Substitutions in a helical minibinder against a Streptomyces HU protein

The starting design was an 83-residue minibinder, modelled as three helices set against an HU family DNA-binding protein from Streptomyces. The target sequence may represent just one domain of that protein.

Target: MDKSQLTEMTARRAADGPEGRQLTADDIGRILDVLFGTVEQAGTIAEALKARESVTLGSFGSFQAADGVATFRPGVALTEYLQEHTR

Starting design: SSSAELERAIMRAFWEGFKQEFGEILYDILKLLGASEEFAEQLVSALKEAVDEIIESGEGSPSQMGRAMRKIKERVVEVAREN

Backbone model:
Amino acid sequence: MDKSQLTEMTARRAADGPEGRQLTADDIGRILDVLFGTVEQAGTIAEALKARESVTLGSFGSFQAADGVATFRPGVALTEYLQEHTR
Amino acid sequence: SSSAELERAIMRAFWEGFKQEFGEILYDILKLLGASEEFAEQLVSALKEAVDEIIESGEGSPSQMGRAMRKIKERVVEVAREN
């Protein structure tokens, strides 16, 4: 799952009414709950990890699961930032 | 102490990357769902401000992730309610 797929999947899962209805604050809360998850519901990232898919967010990094534990692997952009600030 | 400095740098780098990537994701989700450009930009700005507060406060460690995410959500929803 890449960034575009995460975006589309979250939009699809968060959609709740006919097109053209204005987004309310409750709608925004639902979008964020779908994106990040809650203590009671897995979000889009957690659902992908449960399906044994990694979630790659460009050069920022990727999420993967092993033994029910989510891990984050930093990407090139984050690694370069750390090299700049620890030199 | 180089260990404490490294940990702060890692946390800051993570949240700066988070801010950039999830700012773009949120914007795109909102546009797919029919939000105006202005409204989407306001909510993305709220997300980025909340992340900046987490960075400045030092409250973004792994053990505080759940609290940090709730803080981001609450700030964005608050701005949505105001507009």

The binder's first helix supplied most of the interface. Its Ile10 and Ala13 met the target's Leu78, Tyr81 and Leu82, while its Phe14, Phe18 and Phe22 lay across a hydrophobic surface that included the target's Phe36, Phe60 and Phe72. Farther along, binder Ile25, Ile29 and Leu33 rested on the target's N-terminal helices, and the other binder helices covered the stretch from target Ala25 to Phe36. Salt bridges joined binder Glu21 and Glu24 to target Lys3, and binder Lys73 to target Asp33.

All structures and effects on binding here were computed, reflecting how a structure prediction model judged the interface, and none was measured. Every substitution was made in the binder, on the running best, which at first was the starting design.

The first variant changed Asp28 to Phe, at a first-helix position that only grazed target Thr7. It ranked worse and was dropped. The ring gained no more contact than the aspartate had, so it may simply have left a hydrophobic group exposed.

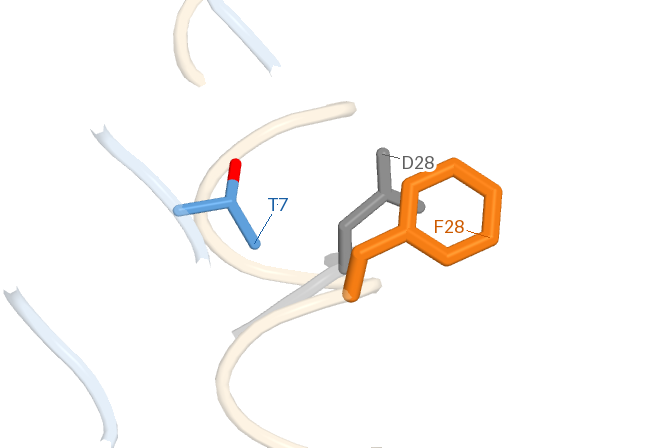
Asp28 to Phe beside target Thr7, with the old side chain gray, the new one orange and target residues blue, as in all close-ups. In every panel, a dashed line is a polar contact in that particular model; the text follows the consensus of the predictions, so the two can differ.

Arg81, in the third helix, leaned on target Ala25. Changing Arg81 to Ala was predicted to be tolerated, with no gain to carry forward. The contact nearly vanished, which suggested that it had contributed little.

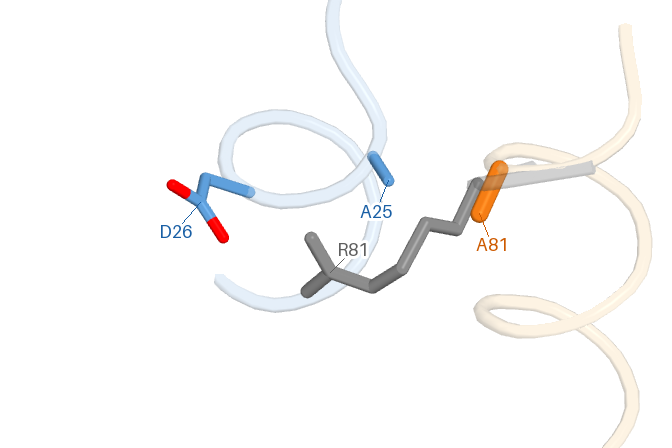
Arg81 to Ala, with target Ala25 and Asp26.

Phe14 to Ile and Phe18 to Tyr came together. Both rings had touched target Phe60, with Phe14 also reaching target Phe72 and Phe18 reaching target Phe36. The pair was predicted to weaken binding greatly and was discarded. The model could no longer place the binder reliably. Removing a ring or burying a hydroxyl could each upset this aromatic cluster, and their effects could not be separated.

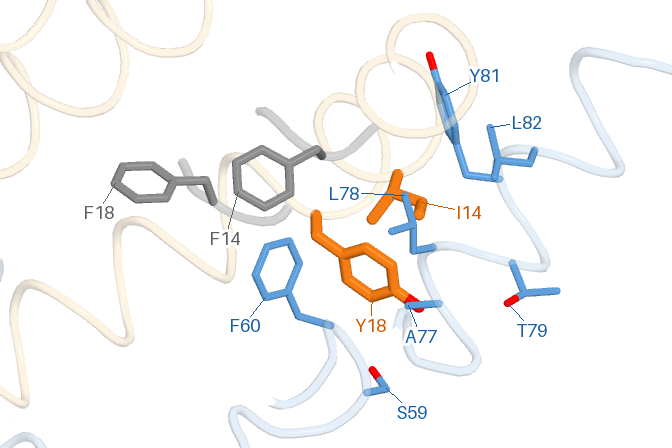
Phe14 to Ile and Phe18 to Tyr, overlaid on the earlier design's pose near target Phe60, Leu78, Tyr81 and Leu82.

Binder Leu32, late in the first helix, sat against target Glu8 and Ala11. Leu32 to Ile ranked about level with the running best, which stayed in place. Isoleucine kept only the Ala11 contact, so packing on Glu8 appeared dispensable.

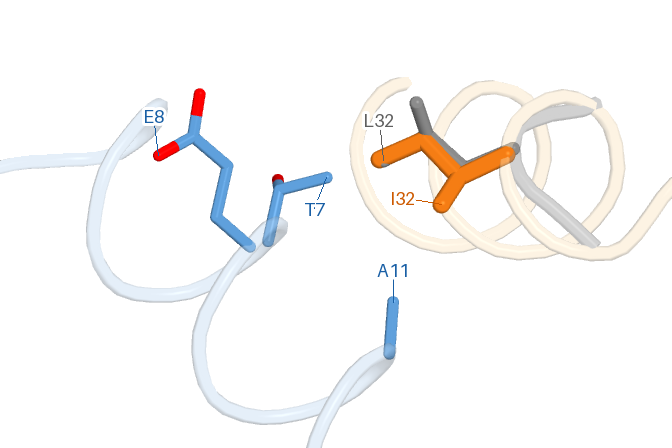
Binder Leu32 to Ile, with target Thr7, Glu8 and Ala11.

Lys73 to His altered the third-helix residue that lay over target Gly29 and Leu32 and paired with target Asp33. No real change in affinity was expected, and lysine was retained. Histidine still touched target Leu32 and hydrogen-bonded to Asp33 and the Gly29 backbone, apparently making up for the salt bridge.

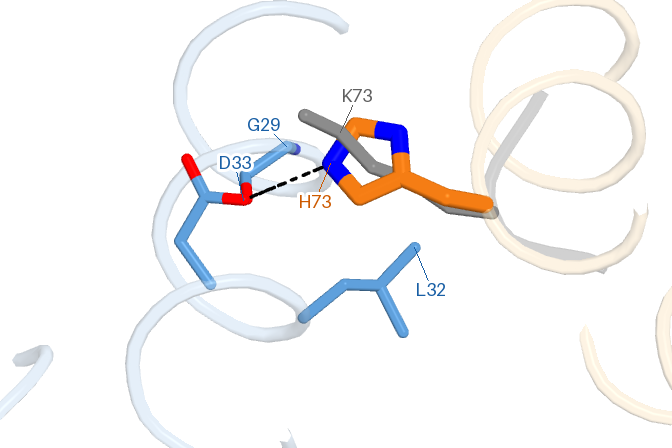
Lys73 to His, with target Gly29, Leu32 and Asp33.

Glu21 to Trp replaced an acid that paired with target Lys3 and rested on target Phe60. The calculation disfavored it, and it was not kept. Tryptophan spread over target Lys3, Leu57, Gly58 and Phe60, and binder Ile29 picked up target Ile31. However, the salt bridge was gone and binder Phe14 lost target Phe72, losses that probably outweighed the added packing.

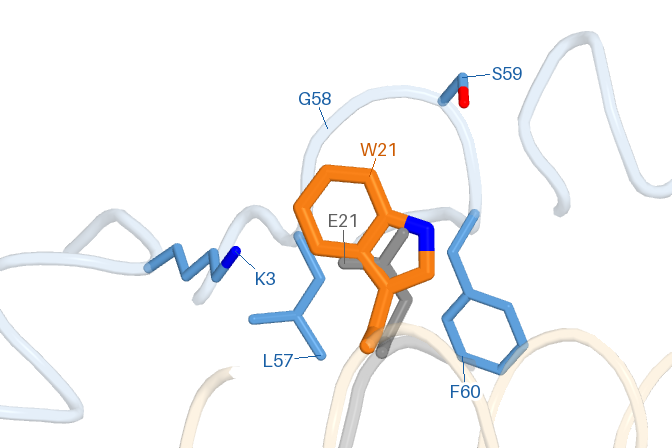
Glu21 to Trp, with target Lys3, Leu57, Gly58 and Phe60.

The next variant combined Glu21 to His with Lys73 to Arg, altering the partners of target Lys3 and Asp33. It was predicted to be tolerated, without displacing the running best. His21 hydrogen-bonded to Lys3 and stayed on target Phe60, while Arg73 preserved the salt bridge. Keeping a polar link at each site may have been enough.

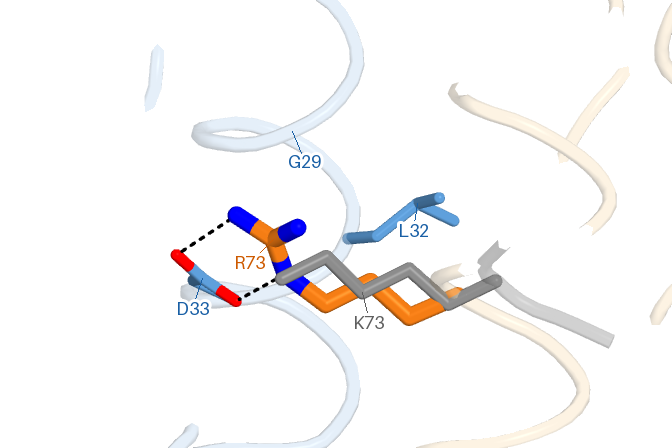
Lys73 to Arg, with target Gly29, Leu32 and Asp33.

Leu30, in the first helix, only brushed target Leu23, Ile28 and Ile31. Leu30 to Arg ranked far worse and was set aside. No dependable binding pose emerged. Although the leucine made little direct contact, these neighbors were hydrophobic, and a long charged side chain was probably hard to accommodate among them.

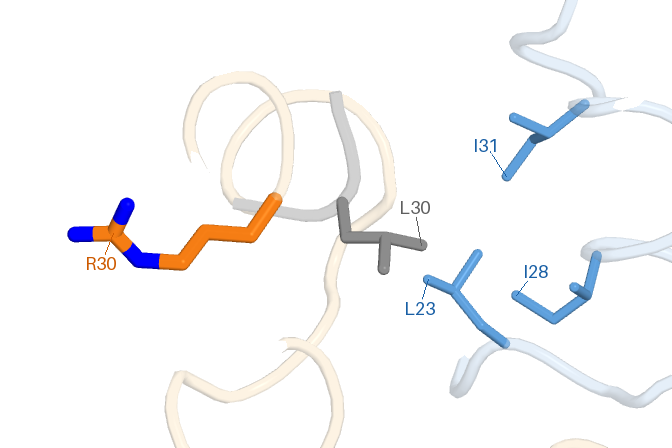
Leu30 to Arg, overlaid on the earlier design's pose with target Leu23, Ile28 and Ile31.

Ala13 to Met lengthened a side chain facing target Leu78 and Tyr81. Predicted binding was essentially unchanged, so alanine remained. Methionine met the same residues, suggesting spare room but little to gain by filling it.

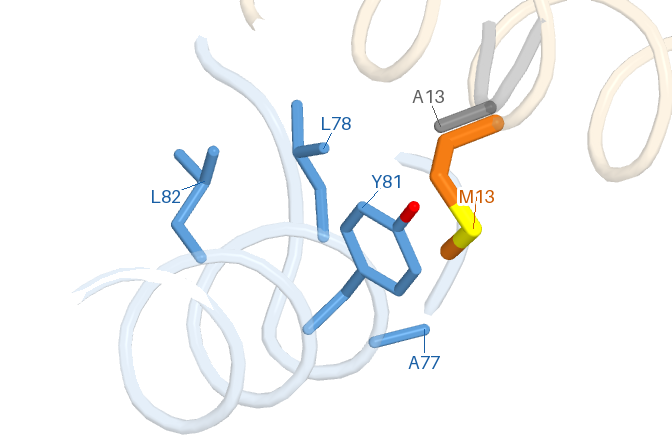
Ala13 to Met, with target Leu78, Tyr81 and Leu82.

One turn earlier, Ile10 rested on target Leu82. Ile10 to Phe was predicted to strengthen binding, and this variant became the running best. The ring held on to Leu82 and extended to target Pro74 and Leu78, likely filling a hydrophobic recess that isoleucine had covered only in part.

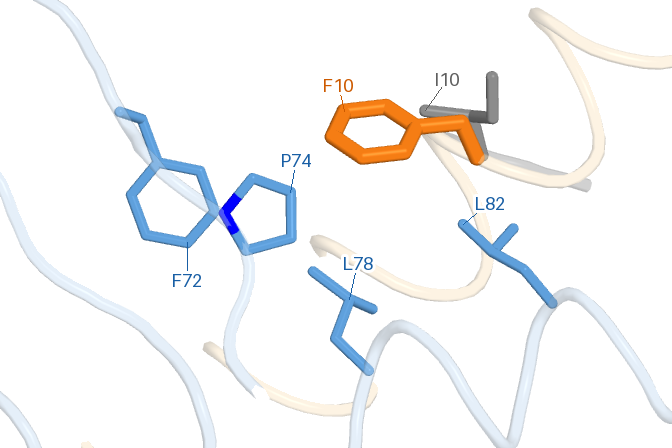
Ile10 to Phe, with target Phe72, Pro74, Leu78 and Leu82.

Glu16 to Met was then paired with Leu47 to Phe. Glu16, in the first helix, scarcely reached target Tyr81, and Leu47, in the second, had no consistent target contact. The pair was expected to enhance affinity and joined Phe10 in the running best. Met16 settled against Tyr81 and Phe47 reached target Phe36, although binder Ala13 lost a contact with target Leu82. Both new side chains covered aromatic surface, and either or both could have supplied the gain.

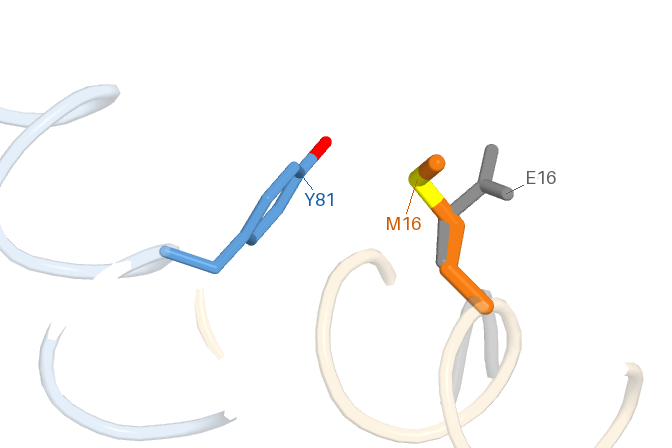
Glu16 to Met, with target Tyr81.

Ala35 to Glu fell in the loop after the first helix, where alanine lightly touched target Leu23. It was predicted to be damaging and was not adopted. Glutamate packed against Leu23 and hydrogen-bonded to its backbone, but binder Ile29 lost target Leu35, and binder Val77 moved from target Ile28 to Ala25. The new bond may have come at the expense of hydrophobic packing elsewhere.

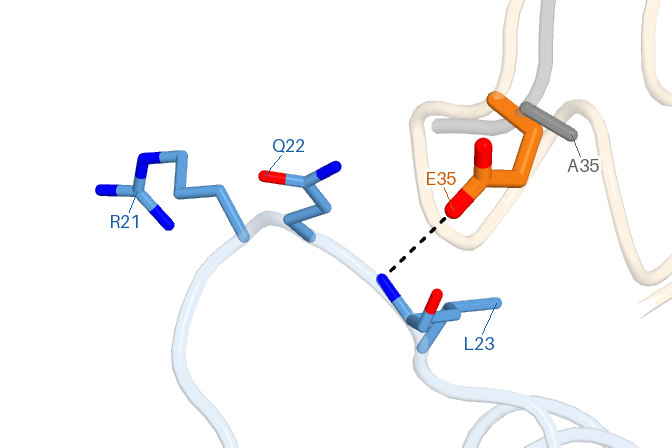
Ala35 to Glu, with target Arg21, Gln22 and Leu23.

Lys73 to Leu returned to the residue lying across target Gly29, Leu32 and Asp33. A large loss of affinity was predicted, and lysine stayed. The model found no trustworthy pose for the complex. Unlike lysine, histidine or arginine, leucine could offer Asp33 neither a charge nor a hydrogen bond, which was the likeliest explanation.

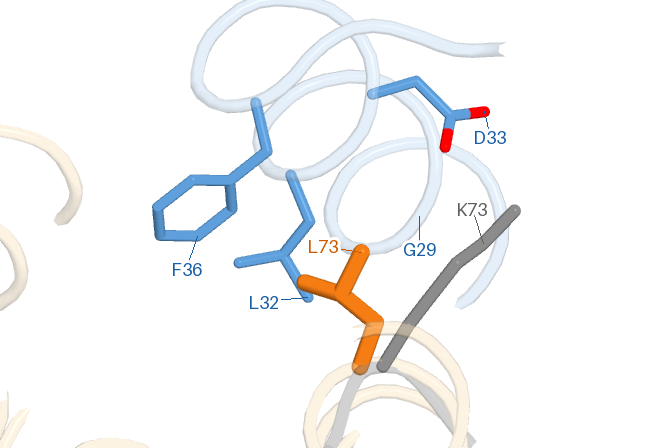
Lys73 to Leu, overlaid on the earlier design's pose with target Gly29, Leu32, Asp33 and Phe36.

Ala9 to Leu and Ala13 to Ile enlarged two first-helix residues. Ala9 had skimmed target Leu82 and Thr86, and Ala13 lay on target Tyr81. The variant ranked about the same and was not taken forward. Leu9 met target Leu82 and His85, and Ile13 met target Leu78, Tyr81 and Leu82. As with Met13, extra bulk on this edge seemed to fit without helping.

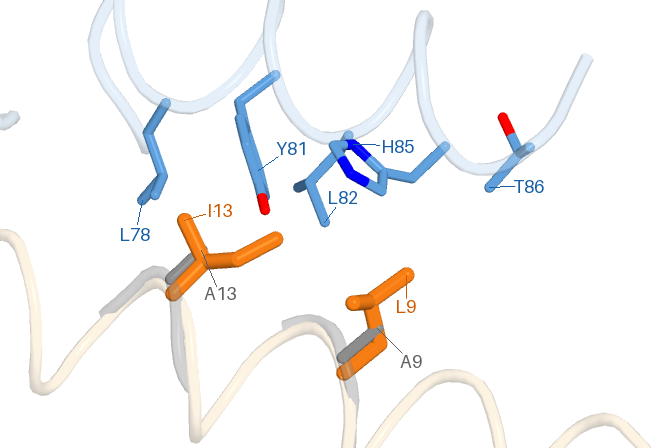
Ala9 to Leu and Ala13 to Ile, with target Leu78, Tyr81, Leu82, His85 and Thr86.

Leu30 to Val shortened the side chain at the fringe of target Leu23, Ile28 and Ile31. The calculation was indifferent, and leucine was kept. Valine brushed the same residues, and binder Ile29 gained target Ile31. Taken with the arginine result, this suggested that nonpolar character mattered more here than exact shape.

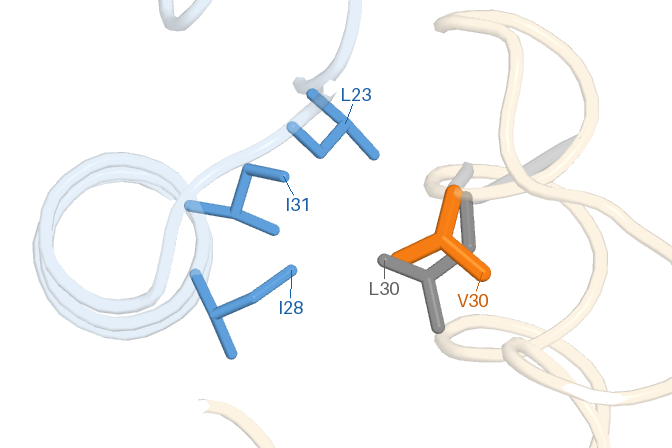
Leu30 to Val, with target Leu23, Ile28 and Ile31.

Phe47 to Met replaced the ring that rested on target Phe36. This was expected to reduce affinity, so phenylalanine stayed. Like the original leucine, methionine made no lasting contact with the target. The result supported a contribution from the Phe47 ring, while leaving that of Met16 unsettled.

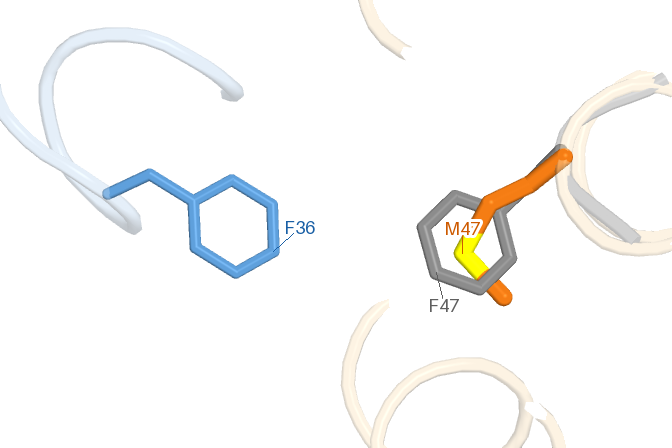
Phe47 to Met, with target Phe36.

Binder Leu6 to Glu came with Ile29 to Met. The leucine had just reached target Thr86, whereas Ile29 nestled among target Thr7, Thr10, Ala11 and Leu35. The combination ranked worse and was dropped. Glu6 had no stable target contact, and Met29 exchanged Ala11 and Leu35 for target Ile31, while binder Ala13 regained target Leu82. A poorer fit at position 29 was plausible, but the new charge could also have been responsible.

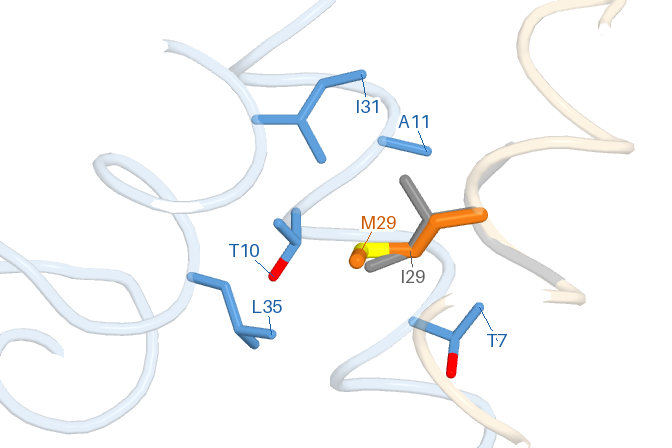
Ile29 to Met, with target Thr7, Thr10, Ala11, Ile31 and Leu35.

Another variant joined Phe22 to Tyr with Glu24 to Asn. Phe22 sat among target Leu35, Phe36, Ile45 and Leu57, and Glu24 formed a salt bridge with target Lys3. The calculation strongly disfavored the pair, and neither was kept. Tyr22 lost Ile45 and Asn24 hardly reached Lys3, although binder Ile29 and Ile72 gained target Ile31 and Phe36, respectively. A hydroxyl in a hydrophobic pocket, the missing charge pair, or both could explain the drop.

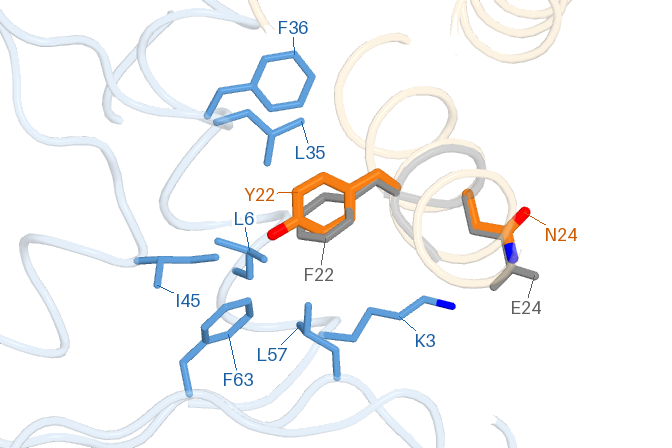
Phe22 to Tyr and Glu24 to Asn, with target Lys3, Leu35, Phe36, Ile45 and Leu57.

Binder Leu6 to Val trimmed the residue that glanced off target Thr86. It was predicted to be tolerated, leaving the running best unchanged. Valine made a similarly faint contact with target Leu82, consistent with a peripheral position.

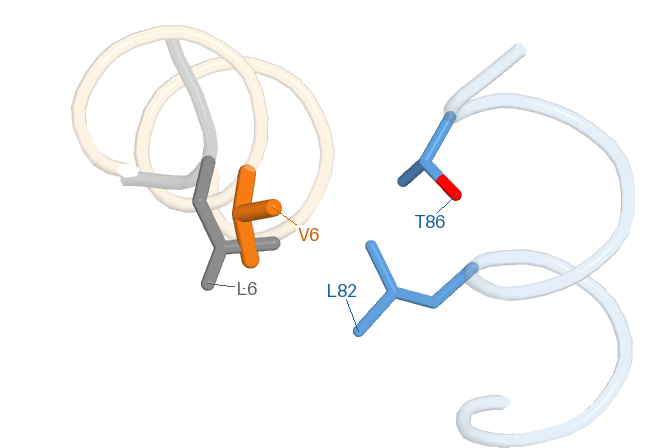
Binder Leu6 to Val, with target Leu82 and Thr86.

The best design overall carried Ile10 to Phe, Glu16 to Met and Leu47 to Phe. It ranked far better than the starting design, and its interface was predicted with confidence.

Final design: SSSAELERAFMRAFWMGFKQEFGEILYDILKLLGASEEFAEQLVSAFKEAVDEIIESGEGSPSQMGRAMRKIKERVVEVAREN

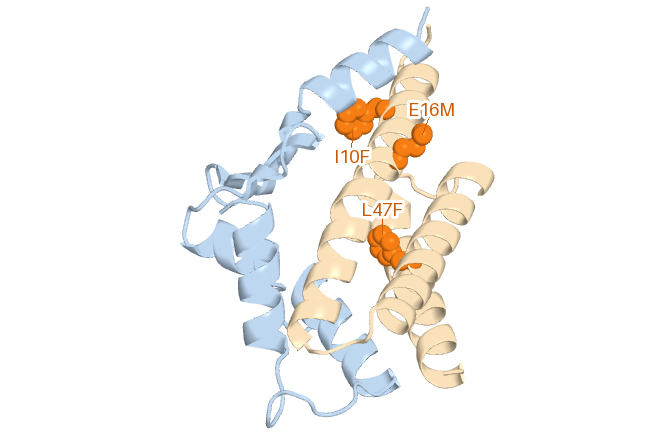
The whole final complex, with the target pale blue, the binder pale orange and side chains that differ from the start as orange spheres.

The predictions favored a broad hydrophobic face with aromatic rings at its center. Binder Phe14, Phe18 and Phe22 covered the surface around target Phe36, Leu57, Phe60 and Phe72, though they were only altered in paired substitutions. The clearest individual cases were for Phe10, against target Phe72, Pro74 and Leu82, and Phe47, against target Phe36. Met16 on target Tyr81 accompanied a gain without being tested alone. Aliphatic residues at binder positions 25, 29, 32 and 33 lined the target's N-terminal helices, and position 30 suited leucine or valine.

The calculation also favored polar partners for the target's charges: lysine, arginine or histidine at binder position 73 for target Asp33, and glutamate or possibly histidine at 21, alongside Glu24, for target Lys3. Binder positions 6, 9, 13 and 81 accepted the nonpolar changes tried, with no predicted benefit. The predictions argued against hydrophobic replacements at 21 and 73, a charge at 30 or 35, a ring at 28 where it found nothing to cover and, less certainly, hydroxyls in the aromatic cluster. Added contacts were favored only in variants that kept the polar links and largely preserved the existing packing.